# A minibinder for a 2-oxoglutarate dehydrogenase subunit

The target is the dihydrolipoyllysine-residue succinyltransferase component of the 2-oxoglutarate dehydrogenase complex, from an unclassified Lentisphaerota bacterium.

Target sequence: MTPITIPQLDANVVDVTVTRWHKRPGDTVKAGEGLAELTTDKAVYELEAPADGTLLAVYAAEKSVVPTGFTVGVIGQPGEVDTDSAAVNEAQTAAYRGAAEPATPADAEPARDRGTRIRATPRARRLALEKGLDLARIQAETGAAVIDETVLAPYLGETR

Starting binder: SLYSVRGYNPASPEGYLYVKRKDTEKARIMIEYLEQITREAKDASELQLAYMKQNIEWMKEDLQ

Co-folded model of the target and the binder:
């Protein structure tokens, strides 16, 4: 069973948006085949299959933001069960949270501004897109480590 | 920590295989199970909820 991880694309890229999946769970894939489109603040990349097999699971929805090193899916044989990706994803998320967007007492606005990238849940990103909300501004104003629907709620009712 | 493993279920691929095989009865049972887990996932991260819901949506679309 082969995990599909977000590679280190650039020294300064710490996360990516999964813009679109080209494959769904149950699809057969070949090594090198395009699985998904990834978007950073700098460029669009193609996530390629690391091995032949069946796409067994997807762990990142379209329009979600995940850190580099995150396992977004697994390739294997039908009937295999992935028990390892949860621990890998938790470790990658914790490292990303500590390095890229500390919500802790350091008041790390420079670190938060560094990538110009906004950490938000897929629901929050979809809702912000639908309502035209500026996630960068909201993150700067609230200081949230991850913008979710709760963080967005005050902005949904605001008028200009 | 906001990140939680409770709603993380890598066995979901078996349910999607029922959809691919057009085993409608088993696929529907699995969709209902996954919907229940998603509703009861109090410790699941927003990332986990998002991909769980995306998988359910894909299964429903392909089952039609």
């Amino acid at each position: 069973m082969t995990p599909i991880t977000i590679p280190q694309l650039d020294a300064n890229v710490v996360d990516v948006t999964v813009t679109r999946w080209h494959k769904r769970p149950g699809d057969t894939v070949k090594a090198g085949e395009g699985l998904a489109e990834l978007t950073t603040d700098k460029a669009v990349y193609e996530l390629e299959a690391p091995a032949d097999g069946t796409l067994l699971a997807v762990y990142a929805a379209e329009k979600s933001v995940v850190p580099t090193g995150f396992t977004v899916g697994v390739i294997g044989q039908p009937g295999e069960v992935d028990t390892d990706s949860a621990a890998v994803n938790e470790a990658q998320t914790a490292a990303y949270r500590g390095a890229a967007e500390p919500a802790t007492p350091a008041d790390a606005e420079p670190a938060r501004d560094r990538g110009t990238r906004i950490r938000a849940t897929p629901r929050a990103r979809r809702l912000a897109l639908e309502k035209g909300l500026d996630l960068a501004r909201i993150q700067a104003e609230t200081g949230a480590a991850v913008i979710d629907e709760t963080v967005l709620a005050p902005y949904l009712g605001e008028t200009r | 920590s906001l990140y939680s493993v409770r709603g993380y279920n890598p066995a979901s691929p078996e349910g999607y295989l029922y959809v691919k095989r057009k085993d409608t009865e088993k696929a529907r049972i699995m969709i209902e199970y996954l919907e229940q887990i998603t509703r009861e996932a109090k410790d699941a991260s927003e990332l986990q909820l998002a991909y769980m819901k995306q998988n359910i949506e894909w299964m429903k679309e392909d089952l039609q």

All structures here are computed, so every effect on binding is a prediction rather than a measurement.

## The binder's third helix and the target's Arg24 and Phe70

Would E46Q and D62V improve the starting design, our first parent? In the binder's third helix, Glu46 has no steady contact, while Asp62 forms a salt bridge with the target's Arg24. Probably not; the pair looks far worse, and the variant cannot be placed on the target with confidence. Valine cannot pair with arginine's positive charge, making D62V the likelier cause, though the replacements arrive together.

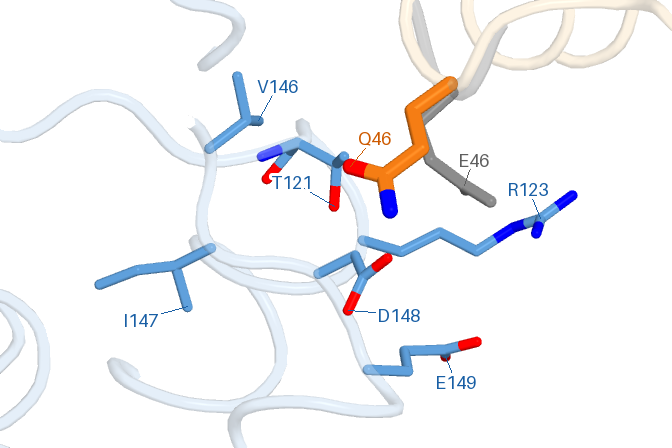
E46Q, laid onto the parent's pose near the target's Thr121, Arg123 and Asp148, with the old side chain gray, the new one orange and target residues blue. Each close-up shows one of several predicted models, with close polar atoms joined by dashes; some don't hold up in repeat predictions, and the text doesn't count them.

How do K20L and L47E affect binding? The binder's Lys20, in the first helix, rests against the target's Gly26 and pairs with its Asp27, while binder Leu47 packs against target Val66 and Phe70. Predicted binding drops sharply, and no reliable pose emerges. Either replacement could be responsible: one removes a charge pair, and the other puts a carboxylate against a hydrophobic patch.

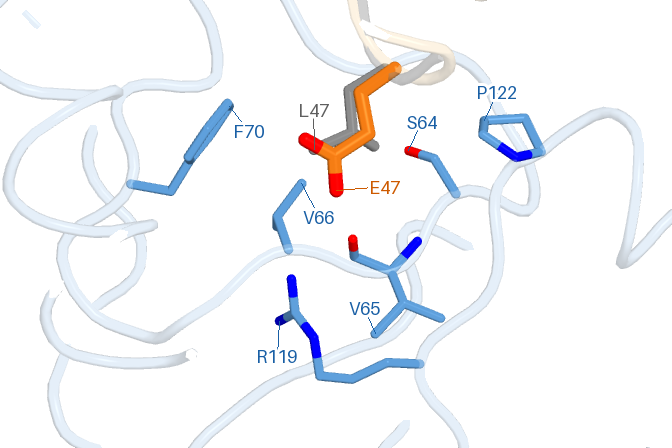
L47E, laid onto the parent's pose beside the target's Val66 and Phe70.

## The first helix and the target's Tyr59 loop

Is the variant with Y8F and P13N predicted to be the better binder? Both sit in the binder's first helix, where Tyr8 has no steady contact and Pro13 lies against the target's Leu56. Yes, it is predicted better and becomes the parent. The pose shifts, and Asn13 brushes the target's Leu56, Ala57, Tyr59 and Glu80 through Asp82, while Phe8 still has no partner. Trading proline for a polar, less constrained residue may help the helix settle, but its share of the gain is unknown.

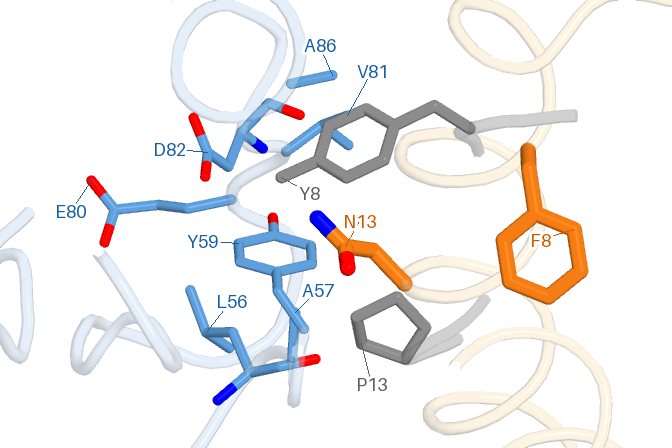
P13N and Y8F, with the target's Leu56, Tyr59, Glu80 and Val81.

Would N9Y and Y51L make the binder better? The binder's Asn9 leans on the target's Tyr59, and binder Tyr51 reaches from the third helix to target Tyr59 and Ala60. Probably not; this looks far worse, with no dependable pose. Both replacements disturb the same loop, perhaps by crowding it at position 9 while withdrawing a flat ring at 51.

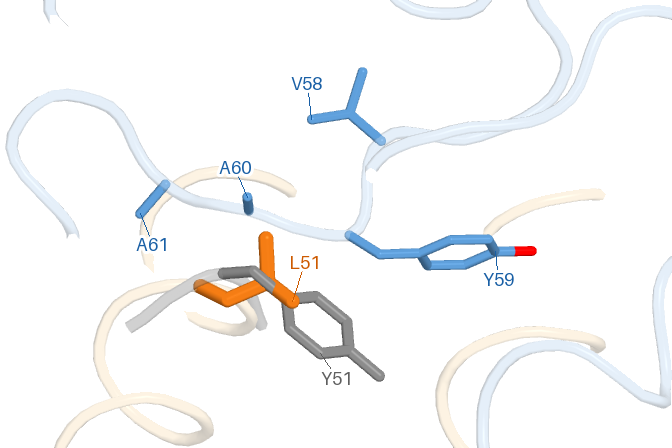
Y51L beside the target's Val58, Tyr59, Ala60 and Ala61.

## The third helix and the charged edge

What do A50F and E61M do to binding? The binder's Ala50 grazes the target's Ala61, and binder Glu61 makes a salt bridge with target Arg24. Binding is predicted to fall steeply, and the binder's placement becomes uncertain. Methionine gives up the negative charge, and a rigid phenyl ring may fit poorly at position 50; either could account for the loss.

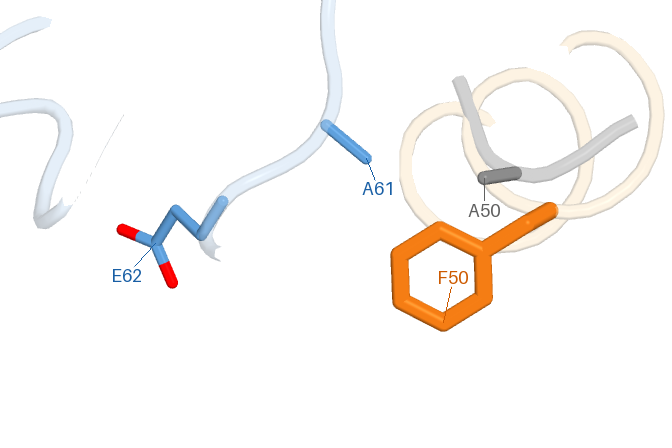
A50F, laid onto the parent's pose near the target's Ala61 and Glu62.

Are K20R and D62N expected to beat the parent? The binder's Lys20 contacts the target's Gly26 and Asp27, and binder Asp62 pairs with target Arg24. No, the prediction is far worse, without a trustworthy pose. Arginine keeps lysine's charge, whereas asparagine keeps aspartate's shape but neutralizes it, so suspicion falls mainly on D62N.

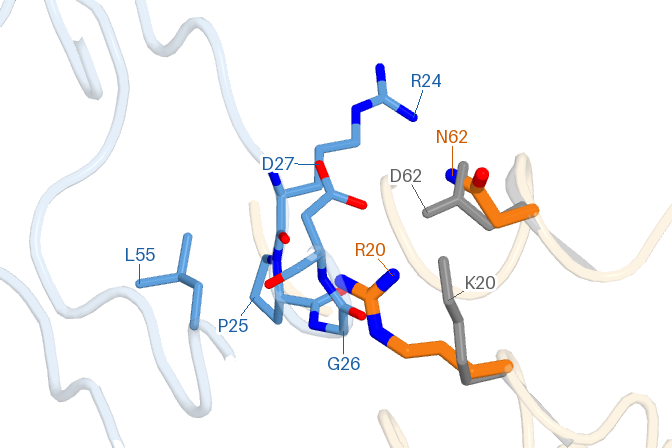
K20R and D62N, laid onto the parent's pose near the target's Arg24, Gly26 and Asp27.

Would N9D and D62S help? The binder's Asn9 sits against the target's Tyr59, and binder Asp62 again supplies the salt bridge to Arg24. Probably not; they look far worse and leave the pose unresolved. Valine, asparagine and serine at position 62 have now all accompanied large predicted losses, suggesting that its charge matters. Still, a new charge at position 9 could do its own damage.

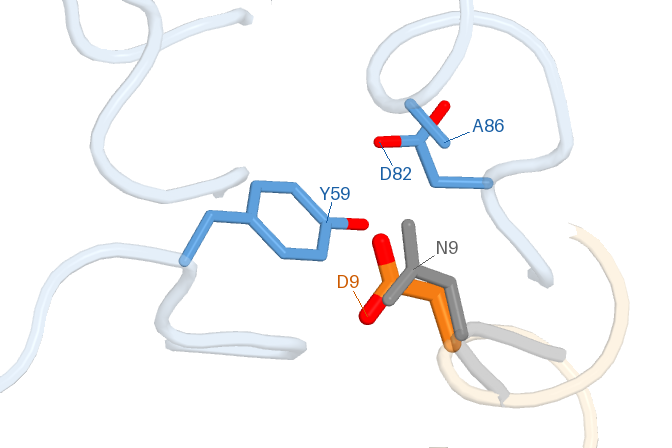
N9D, laid onto the parent's pose near the target's Tyr59, Asp82 and Ala86.

## The binder's N-terminal end and the Tyr59 loop

Which way do R6G and S12A move binding? In the binder's first helix, Arg6 only skims the target's Ala87, and Ser12 has no steady partner. Predicted binding increases, and this variant takes over as the parent. The pose shifts, yet neither new residue makes a lasting contact, so the contacts leave the gain unexplained.

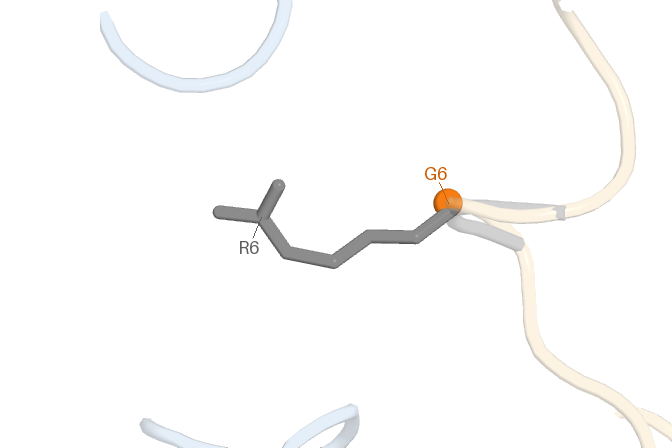
R6G, with the old binder laid onto the new pose and no target residue close enough to draw.

Is the design with S4A and Y51F predicted to bind better? The binder's Ser4 has no steady contact, while its Tyr51 packs against the target's Tyr59 and Ala60. No, it is predicted worse. Phe51 keeps those neighbors in a shifted pose, and Ala4 gains none. Phenylalanine lacks only tyrosine's hydroxyl, so that group may matter, although S4A could also contribute.

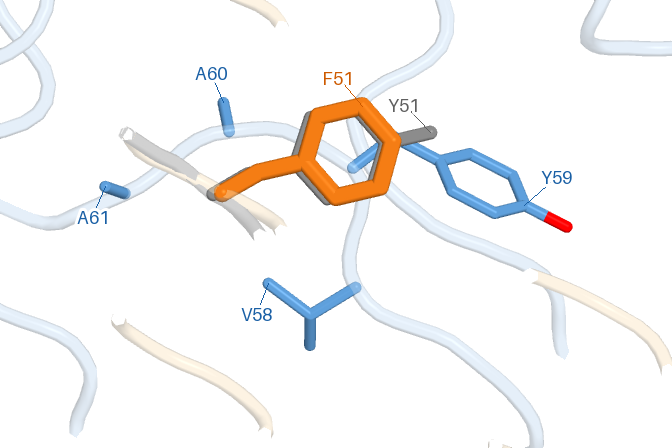
Y51F beside the target's Tyr59 and Ala60, with the old binder laid onto the new pose.

Would P10A and A50L make a better binder? The binder's Pro10 presses on the target's Val81, and binder Ala50 just reaches target Ala61. Probably yes, and both are carried into the new parent. Ala10 touches Val81 only lightly, while Leu50 brushes the target's Ala61 and Ser64. Alanine may steady the first helix, and leucine may fill some space while being more adaptable than the phenylalanine tried earlier. The step cannot separate these effects.

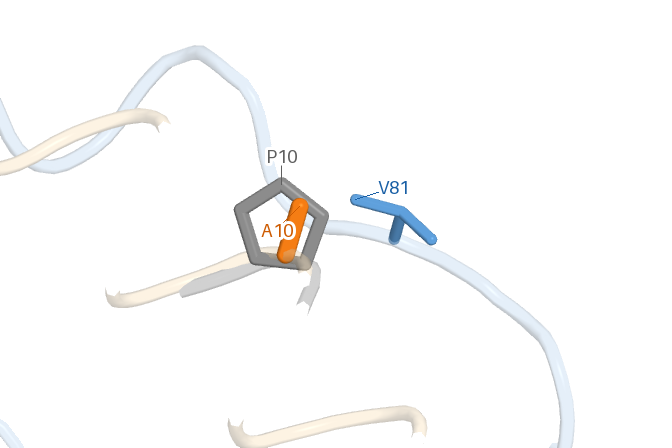
P10A near the target's Val81, with the old binder laid onto the new pose.

How does binding respond to K42A and Y51R? The binder's Lys42 sits in a loop without a steady contact, and its Tyr51 now covers the target's Tyr59, Ala60 and Ala61. The prediction is a decrease. Arg51 reaches the same residues, Ala42 stays unengaged, and binder Gln54 even gains a hydrogen bond to target Glu62. Having the same neighbors evidently need not mean fitting as well: a flexible, charged chain may be a poor stand-in for tyrosine's ring.

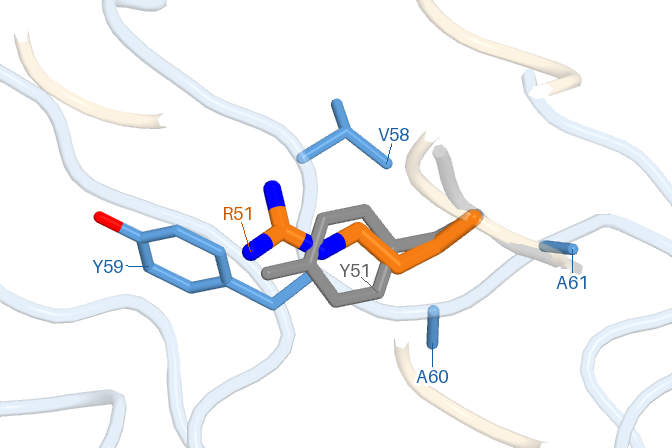
Y51R beside the target's Val58, Tyr59, Ala60 and Ala61.

## The first helix and the loop from Pro78 to Val81

Is the variant with N13H and L17W predicted to be the stronger binder? In this parent, the binder's Asn13 hydrogen-bonds to the backbone of the target's Glu80, and binder Leu17 rests on target Pro78. No, it is predicted weaker. His13 packs against the target's Leu56 and Val81 but loses the hydrogen bond, and Trp17 finds no steady contact. The larger rings seem to suit this loop less well than the amide and leucine they replace.

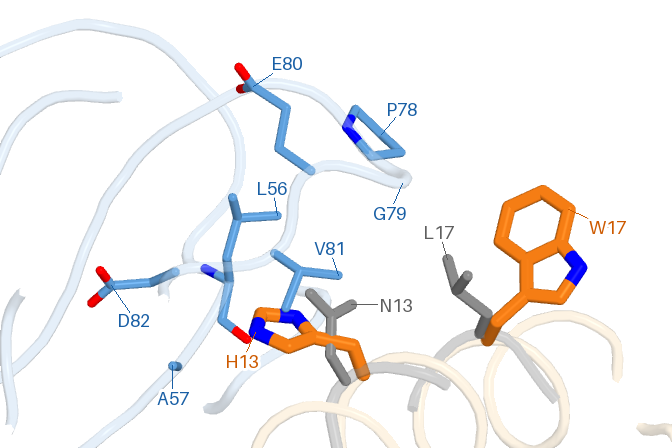
N13H and L17W, with the target's Leu56, Pro78, Glu80 and Val81.

Would G7K and E40D improve the binder? Neither Gly7, in its first helix, nor Glu40, in its second, has a steady contact with the target. Probably yes, and by a large margin, so this becomes the parent. The new side chains make no steady contact either, but the binder's Leu2 now packs against Ala86, Ala87 and Glu90 on a target helix. Lysine favors helices more than glycine does and may help position the binder's N-terminus, though a role for E40D cannot be excluded.

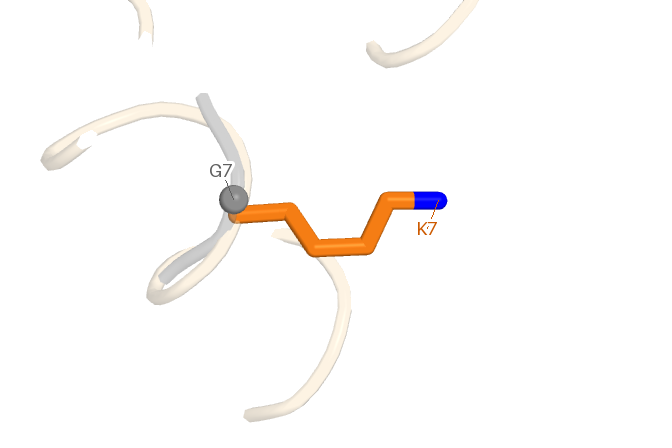
G7K, with no target residue close enough to draw.

What is the effect of L17T together with Y51R? The binder's Leu17 lies on the target's Pro78, and binder Tyr51 on target Tyr59 through Ala61. Predicted binding decreases greatly. Arg51 keeps those neighbors, but Thr17 loses Pro78 and binder Asn9 leaves Tyr59. In return, binder Asn13 packs on target Val81, and binder Lys20 regains its hold on Gly26 and Asp27, apparently to little benefit. The drop exceeds that of the earlier Y51R step, hinting that Leu17 matters too, although the parents differ.

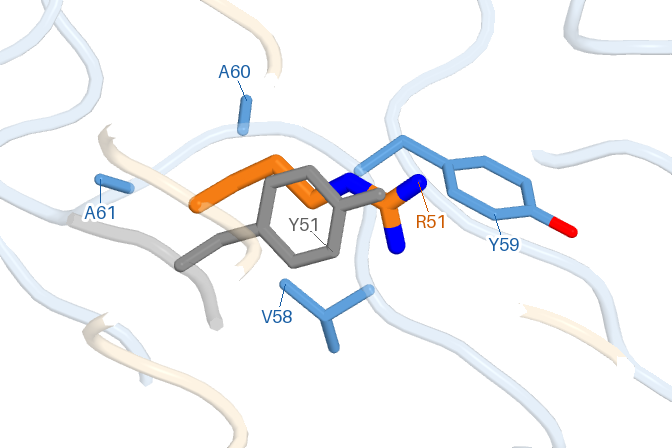
Y51R with the target's loop from Val58 to Ala61.

## The patch around the target's Trp21, Arg24 and Tyr59

Are N9K and W58Y predicted to give a better binder? The binder's Asn9 contacts the target's Tyr59, while binder Trp58 nestles among target Trp21, Arg24, Pro25 and Val58. No, they are predicted far worse, and no convincing pose is found. Tyrosine's smaller ring probably covers this patch less fully than tryptophan's indole. Yet every replacement of Asn9 has also come with a large loss, always alongside another change at the interface, so blame stays uncertain.

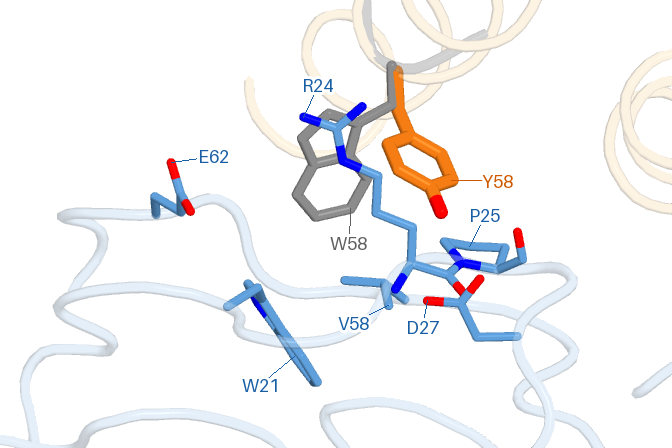
W58Y, laid onto the parent's pose among the target's Trp21, Arg24, Pro25 and Val58.

Would K20R and E61D make the binder better? In this parent, the binder's Lys20 only grazes the target's Gly26, while binder Glu61 forms its salt bridge with target Arg24. Probably not; it looks about unchanged, and the parent stays. Arg20 brushes the target's Gly26, Thr54 and Pro78, and the shorter Asp61 keeps only slight contact with Arg24. Both replacements preserve charge, which may explain the tolerance. The result also fits the suspicion that D62N caused the earlier loss it shared with K20R.

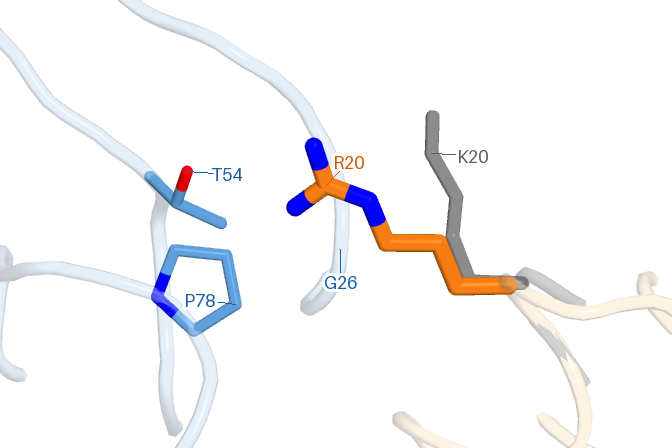
K20R near the target's Gly26, Thr54 and Pro78.

How do L50M and Y51D change binding? The binder's Leu50 lightly touches the target's Ala61 and Ser64, and binder Tyr51 packs along target Tyr59, Ala60 and Ala61. Binding is predicted to weaken greatly, with no well-defined pose. Methionine is a mild substitute for leucine, so the likelier cause is aspartate, which puts a short, charged group where a ring covered a largely nonpolar surface.

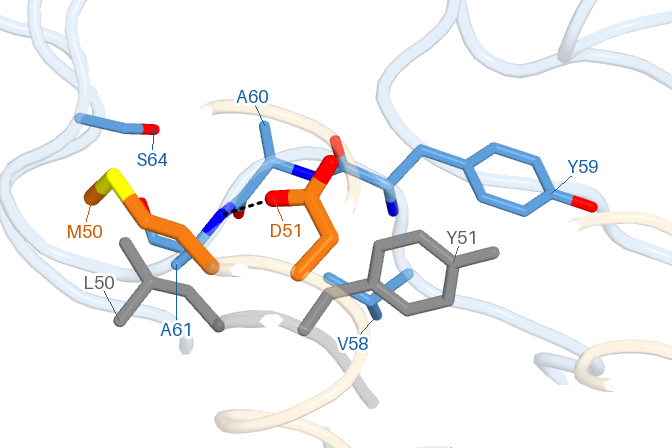
Y51D and L50M, with the target's Tyr59, Ala60, Ala61 and Ser64.

## The whole interface

The best design is the one produced by the G7K and E40D step, and it also carries R6G, Y8F, P10A, S12A, P13N and A50L. It is predicted to bind far better than the starting design, with a confidently modeled interface.

Final binder: SLYSVGKFNAAANEGYLYVKRKDTEKARIMIEYLEQITRDAKDASELQLLYMKQNIEWMKEDLQ

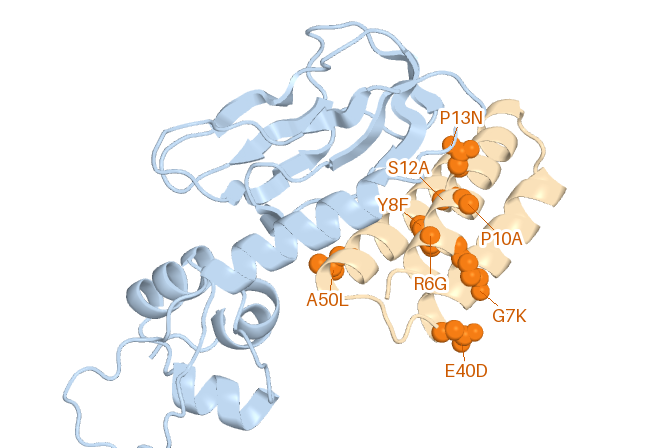
The final complex, with the target pale blue, the binder pale orange and the side chains that differ from the start shown as orange spheres.

## What this target wants

Because replacements come in pairs, conclusions about single positions are inferences. The predictions favor keeping the contact face of the binder's third helix. That means hydrophobic Leu47 against the target's Val66 and Phe70, Tyr51 along its Tyr59 loop, and the broad ring of Trp58 among its Trp21, Arg24, Pro25 and Val58. The binder's Gln54 and Asn55, neither of them varied, add hydrogen bonds to the backbone of target Glu62 and Val58, respectively. The target's Arg24 appears to want acidic partners, especially binder Asp62, with glutamate or aspartate tolerated at 61.

On the binder's first helix, the predictions favor small amides at 9 and 13, facing the target's Tyr59 and the backbone of its Glu80, and leucine at 17 against its Pro78. Binder Tyr16 rests on target Pro25, and binder Leu2 reaches the helix bearing target Ala86. The predicted gains all involve replacements in this first helix, including the removal of both prolines, and often at positions with little or no direct contact.

The predictions argue against neutralizing the binder's acids at 61 and 62, putting charge at 47, shrinking Trp58, or swapping out Asn9 or Leu17. Most consistently, they argue against replacing Tyr51: variants with leucine, phenylalanine, arginine or aspartate there are all predicted to bind worse than their parents.